The target was a phosphohistidine phosphatase from Geodermatophilaceae.

Target sequence: MAALLLIRHAQAGTAPLDVDRPLTGHGTEQARAIGAWLAERGLVPDRVVVSPARRAVQTWAAAAEGLGSAEPVIDPRIYDNTFDAVLAAIRETPEEVRCLAVVGHNPSIGGLASELAPGVDGFPAGGVAVFELTGTVAALAPGAATLRDVHLPGR

Starting minibinder sequence: MNFGAIDFSKRSNEELRDIGSEMVSLRQLSSKIFAAILEELASRKAAIFIIQALNRLVMSGIPAGEEVERLRKRLSKDPEFRKVYENV

In silico complex, binder last:
């Protein structure tokens, strides 16, 4: 079975341009905790799609330390931060991918998680939702995903 | 693309955002028209849709132009807009 990891970037600070907002020190710790949490569960993505926003890139860079995951692909559609743009990026996932991670933003990441698992309420910075898929990642649809685990960092 | 006949007041927030995003994707940005779309969204307090349209513009590398920059500066001082901005 394939897996989908929906990840909201960790806590970010400020910058003159939104795209340049960096992680805070606490955000960097949250990002490392994502990596440790994934490693403990043997969740090693073979494809990673990341928003070009600095905070998302930094989140995955810190999470990926020692994880052995595939190199990330930067996709501007994740930065659009719309449900449809994130889904379009997911639909382009190669058929052979067994574990896709998407590192993005609210409301699109949290909204997609809620659509796939209506009991999901709130998606904090540094949060992860793990979905098991009945089909390929590209065939993602309502009813084709089961929520298996969540990582919900404190504030 | 021809935006002169579009009545922005009758469009949903999603439609307004998508009109703005399409101007960017086609590389046919009018700063005046794009700013008018964002002004309509601002009047509705629809900050997330403004942010989403601006995100597309940023990724394109197309200069925003004077009207859009003036609006962005004004919105950066609005507490409701800043609250949404800080949470994306």
């Amino acid at each position: 079975m394939a897996a989908l990891l929906l990840i909201r970037h960790a806590q970010a600070g400020t910058a003159p341009l939104d795209v340049d907002r960096p992680l805070t020190g606490h955000g960097t710790e949250q990002a490392r905790a994502i990596g440790a949490w994934l490693a403990e569960r043997g969740l090693v993505p073979d494809r990673v799609v990341v928003s070009p926003a600095r905070r998302a890139v930094q989140t995955w860079a810190a999470a990926a330390e020692g994880l052995g995951s595939a190199e990330p692909v930067i996709d501007p559609r994740i930065y659009d931060n719309t449900f449809d743009a994130v889904l379009a990026a997911i639909r382009e996932t190669p058929e052979e991918v067994r574990c896709l991670a998407v590192v993005g933003h609210n409301p699109s990441i949290g909204g997609l998680a809620s659509e796939l698992a209506p009991g999901v309420d709130g998606f904090p910075a540094g949060g992860v939702a793990v979905f098991e898929l009945t089909g390929t990642v590209a065939a993602l649809a309502p009813g084709a995903a089961t929520l298996r685990d969540v990582h919900l960092p404190g504030r | 693309m021809n935006f002169g006949a579009i009545d922005f007041s009758k469009r949903s927030n999603e439609e307004l955002r998508d009109i703005g995003s399409e101007m960017v994707s086609l590389r046919q940005l009018s700063s005046k028209i794009f700013a008018a779309i964002l002004e309509e969204l601002a009047s509705r307090k629809a900050a997330i849709f403004i942010i989403q349209a601006l995100n597309r513009l940023v990724m394109s590398g197309i200069p925003a132009g004077e009207e859009v920059e003036r609006l962005r500066k004004r919105l950066s001082k609005d507490p409701e807009f800043r609250k949404v901005y800080e949470n994306v």

All structures and changes in binding described here were predicted by a computational model, and none was measured experimentally.

The double mutant G4S/K73R gave a predicted gain in binding over the starting design and became the parent. Binder position 4 lay in a loop and position 73 in helix 4, and neither made a stable contact with the target before or after mutation. The contacts therefore did not explain the gain, and neither mutation could be credited separately.

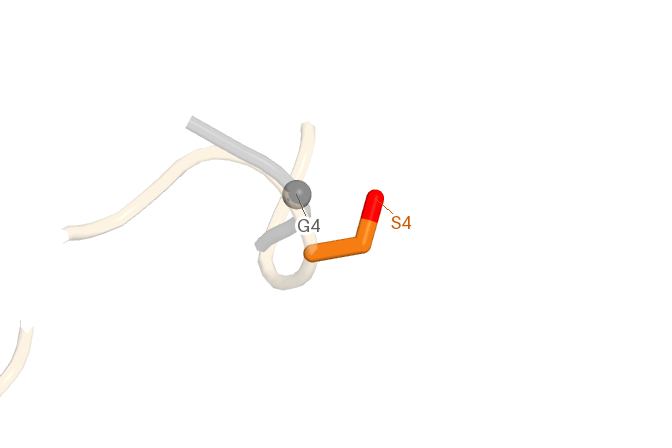
G4S, with no target residue near enough to be drawn; in the close-ups, old side chains are gray, new ones orange and target residues blue. Dashes in these pictures mark polar contacts in a single prediction; the description keeps to bonds found in a majority of the models.

S21M, in binder helix 1, was predicted to bind more tightly than the parent. The small serine had made no lasting contact, whereas methionine packed against target D80. Its longer, flexible side chain probably bridged a gap and added contact surface at this site. The mutation was carried forward, making G4S/S21M/K73R the parent.

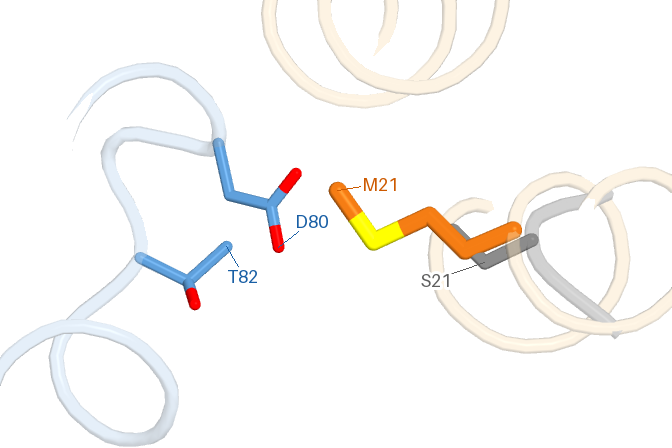
S21M, shown with target D80 and T82.

R56S caused a large predicted loss and was discarded. In the parent, R56 of binder helix 3 both packed against target D80 and formed a salt bridge with it. Serine, short and uncharged, only grazed D80, and a hydrogen bond from binder N55 to target Y79 also disappeared. The arginine thus appeared to supply a favorable charge pair and perhaps to steady the neighboring contacts.

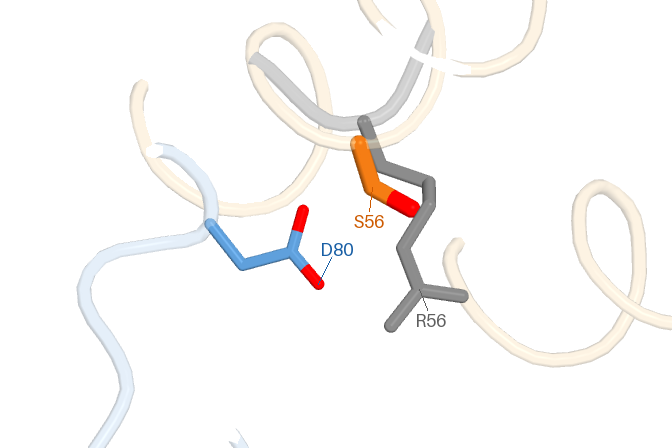
R56S, shown with target D80.

The Q52R mutant was much less likely to bind, by the model, and the parent was retained. Q52, also in binder helix 3, had hydrogen-bonded to the backbone of target N81 and packed against target N81 and T82. The mutant could not be placed reliably on the target, so its contacts were unknown. Arginine is longer than glutamine and positively charged, and it may have fitted poorly where a neutral amide had met the target backbone.

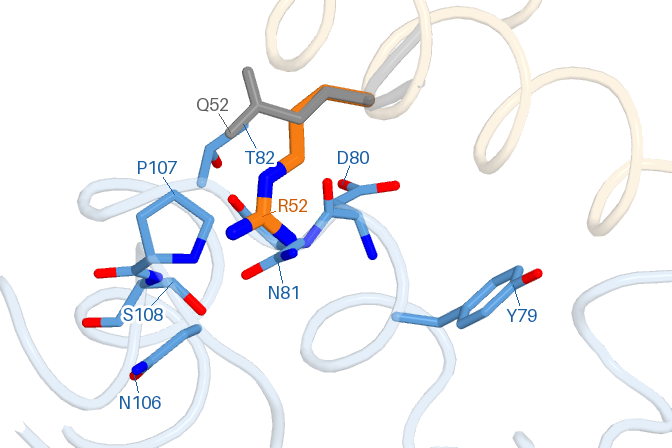
Q52R overlaid on the parent's pose, with target Y79, D80, N81, T82, N106, P107 and S108.

R56Q was predicted to diminish binding sharply and was not kept. Glutamine made only marginal contact with target D80, so the salt bridge was gone, and binder M21 also lost its packing against D80. Although longer than serine and a capable hydrogen-bond donor, glutamine did not stand in for arginine. This suggested that polarity alone was insufficient and that the site needed positive charge, greater reach or both.

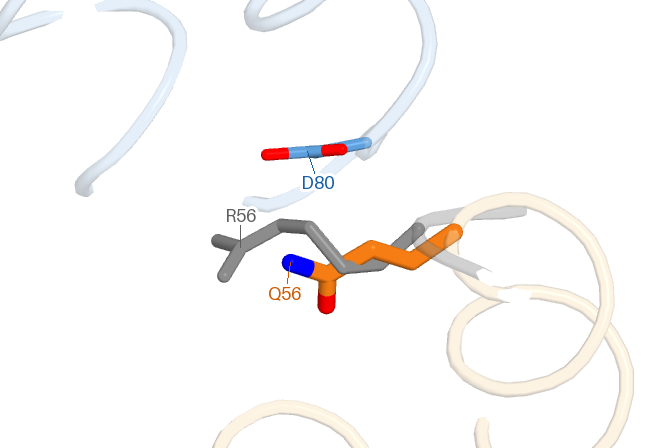
R56Q, shown with target D80.

A large predicted loss followed R17F in binder helix 1, leaving the parent unchanged. The arginine had packed against target T82, but phenylalanine found no consistent partner. Binder M21 lost its contact with target D80, and binder Q52 no longer packed against target N81 and T82, while binder N55 gained packing and a hydrogen bond with target D18. This pattern suggested that the binder had shifted away from target residues 80–82, perhaps because a rigid ring could not lie along T82 as the flexible arginine had.

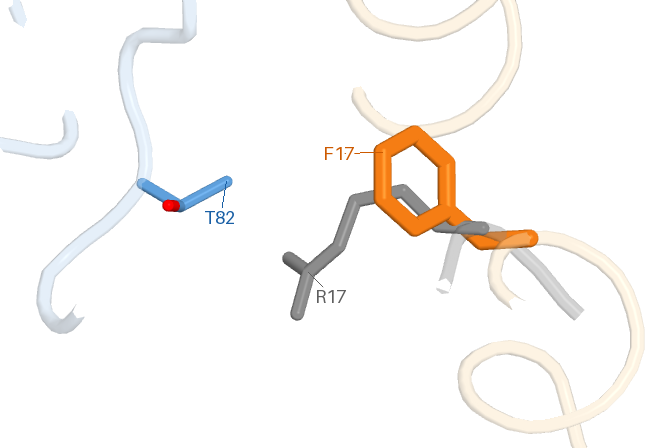
R17F, shown with target T82.

Y85F was predicted to bind far more weakly and was rejected. Y85, in binder helix 5, had packed against target D18 and hydrogen-bonded to that residue's backbone, while its own backbone bonded to target R21. Phenylalanine keeps the ring but lacks the hydroxyl, and the model found no dependable binding position for this mutant. A wholly nonpolar side chain may have been ill suited to these charged surroundings, although the loss could not be traced to any particular bond.

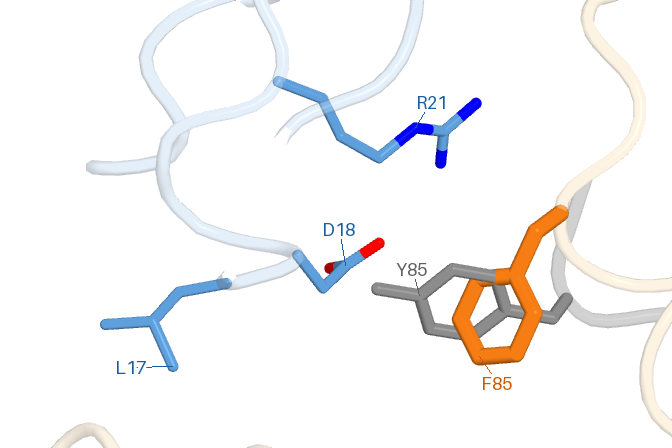
Y85F overlaid on the parent's pose, with target L17, D18 and R21.

The double mutant N55T/R56D produced a large predicted loss and was also set aside. In the parent, binder N55 packed against target Y79 and hydrogen-bonded to both its backbone and its side chain, next to the salt bridge between binder R56 and target D80. The mutant's placement was uncertain. Aspartate would be expected to repel D80, and the branched threonine lacks asparagine's amide, but the effects of the mutations could not be separated.

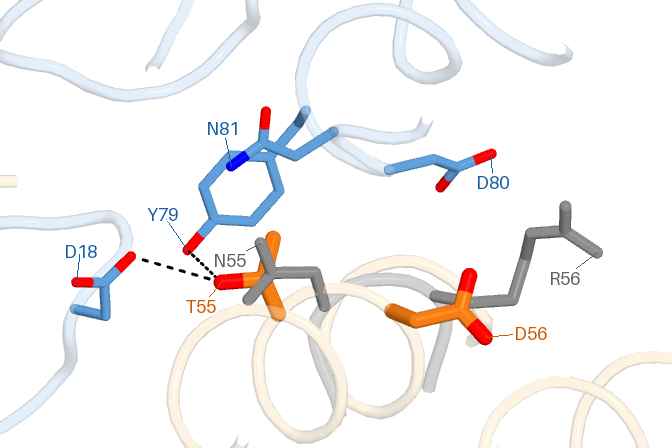
N55T/R56D, shown with target D18, Y79, D80 and N81.

N55S alone left the binder much less likely to bind, by the model, so asparagine was kept. No reliable complex was obtained, even with binder R56 intact. Serine can form hydrogen bonds, but it was probably too short to reproduce the bonding and packing that the asparagine had provided at target Y79.

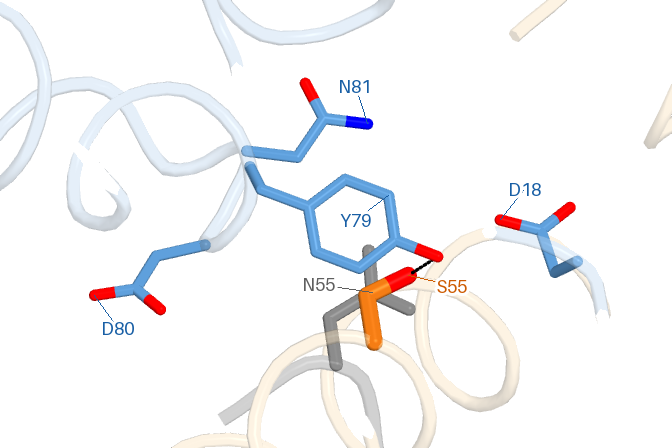
N55S, shown with target D18, Y79, D80 and N81.

For N55R, binding was predicted to be far weaker, and the parent again stood. The model could not settle on a placement that would show whether any contact with target Y79 survived. Arginine offers ample hydrogen-bond donors, but on a much longer, charged side chain. With both a smaller and a larger replacement disfavored, the site appeared to depend on the particular size and geometry of asparagine.

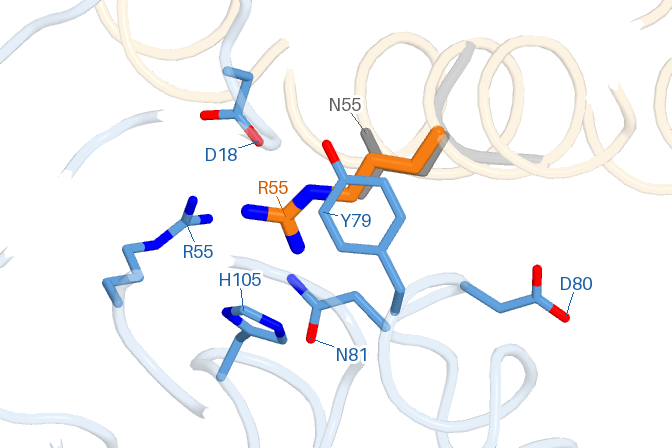
N55R overlaid on the parent's pose, with target D18, R55, Y79, D80, N81 and H105.

N87D, in binder helix 5, left predicted binding essentially unchanged and was not adopted. The backbone of N87 had hydrogen-bonded to target R8. Aspartate preserved this bond and added a salt bridge to the same arginine. The new charge pair brought no evident benefit, possibly because its attraction was offset by the cost of removing water from the charged groups.

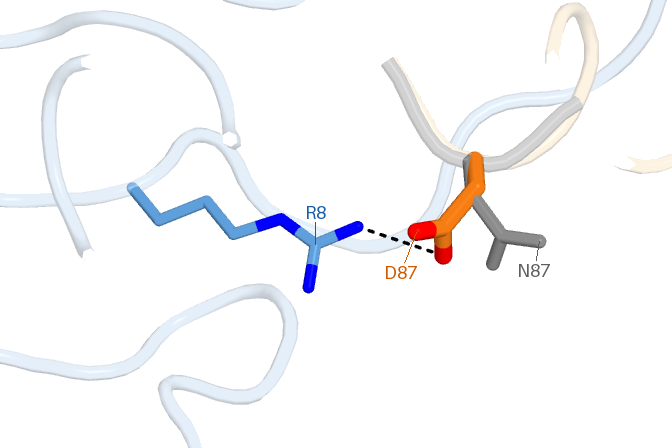
N87D, shown with target R8.

N87E was likewise predicted to bind about as well as the parent, which was retained. Glutamate also kept the backbone hydrogen bond and formed a salt bridge with target R8, so its extra length made no apparent difference. The backbone contact, common to all three residues tested at binder position 87, probably mattered more than the side chain.

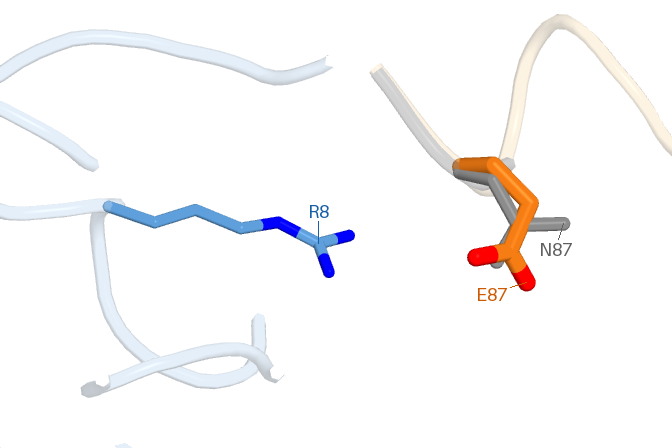
N87E, shown with target R8.

R56Y was predicted to diminish binding greatly and was dropped. The salt bridge and packing that binder R56 had made with target D80 gave way to a complex too uncertain to interpret. Tyrosine has bulk and a polar tip but no positive charge. Taken with the serine and glutamine mutants, this pointed to arginine's charge and shape, rather than size alone, as the requirement opposite D80.

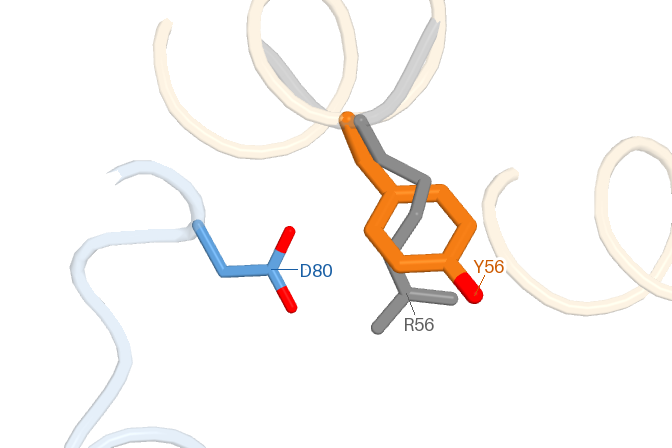
R56Y overlaid on the parent's pose, with target D80.

With M21R the model predicted a large loss, and methionine was kept. The arginine formed a salt bridge with target D80 in place of the methionine's packing. Binder R56 already paired with D80 in the parent, so a further positive charge may have competed with it or been costly to bury. The comparison of serine, methionine and arginine suggested that binder position 21 was best served by uncharged packing.

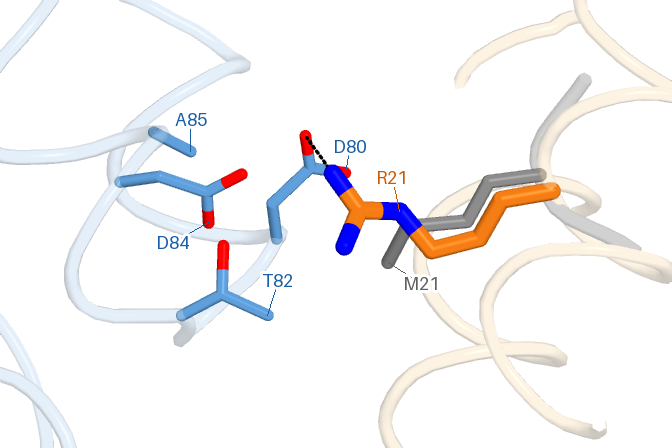
M21R, shown with target D80, T82, D84 and A85.

Y85Q was predicted to boost binding and was carried forward into the parent. Glutamine retained the packing against target D18 and the backbone hydrogen bond to target R21. However, the tyrosine's bond to the D18 backbone was lost, as was a backbone bond from binder V88 to target R21, so the contacts did not account for the gain. The tyrosine's side-chain hydrogen bond was evidently dispensable. Since tyrosine and glutamine were both accommodated and phenylalanine was not, a polar end to the side chain may have been what mattered.

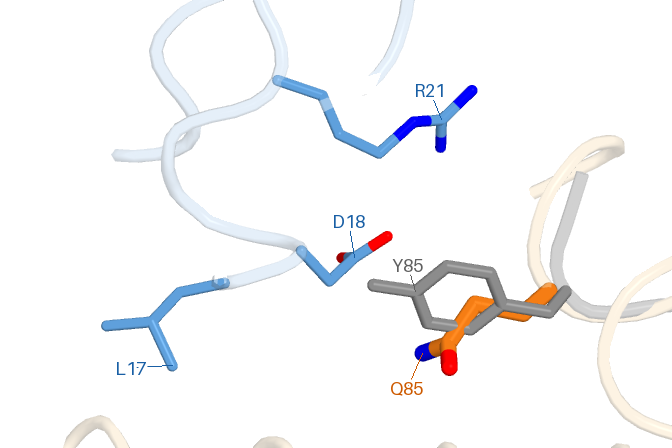
Y85Q, shown with target L17, D18 and R21.

The E86W mutant was predicted to bind much more weakly than this new parent and was not retained. E86, in binder helix 5, had hydrogen-bonded to target R21 through its backbone, and no trustworthy placement emerged with tryptophan. A backbone bond can in principle survive such a mutation, so the loss may have reflected crowding by the large indole ring or removal of a negative charge near the target arginine.

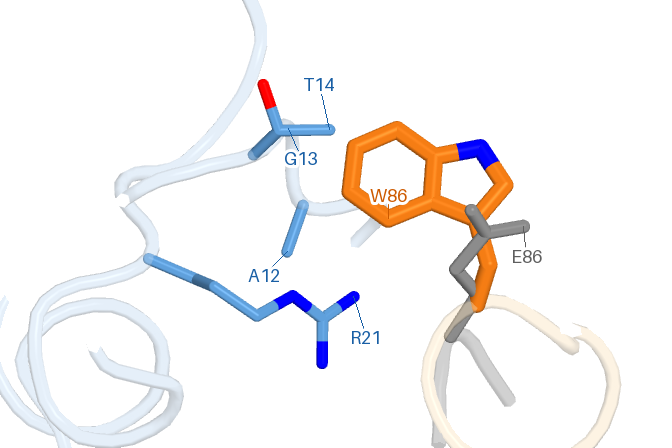
E86W overlaid on the parent's pose, with target A12, G13, T14 and R21.

The best design overall was G4S/S21M/K73R/Y85Q. It was predicted to bind far more tightly than the starting design, and its interface was modelled with confidence.

Final minibinder sequence: MNFSAIDFSKRSNEELRDIGMEMVSLRQLSSKIFAAILEELASRKAAIFIIQALNRLVMSGIPAGEEVERLRRRLSKDPEFRKVQENV

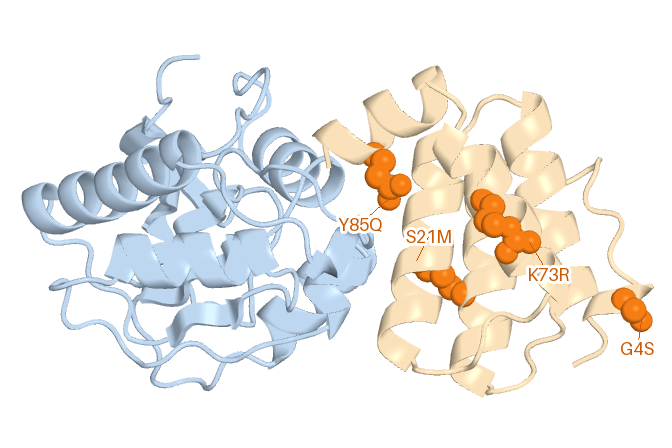
The final complex, with the target in pale blue, the binder in pale orange and side chains that differ from the starting design as orange spheres.

Overall, the predictions favored a binder that closely complemented target residues 79–82. In binder helix 3, this meant a neutral amide at Q52 for the backbone of target N81, another at N55 for target Y79, and the long, positive side chain of R56 for target D80. In binder helix 1, it meant the flexible R17 against target T82 and the uncharged M21, which packed against both D80 and T82 in the final design. Binder I48 added nonpolar packing against target P107, as did binder M59 against target P52, P76 and Y79, although neither was tested by mutation.

At the binder's C-terminus, the modelled interface relied largely on backbone hydrogen bonds, from Q85 and E86 to target R21, from N87 to target R8 and from V88 to target H9. The predictions favored a polar side chain at binder position 85, with glutamine the best of those tried, and were indifferent to an added negative charge at 87. They argued against replacing binder R56 or N55, against arginine at binder positions 21 and 52, and against phenylalanine at 17 or 85 and tryptophan at 86. Adding a salt bridge did not, in itself, improve predicted binding.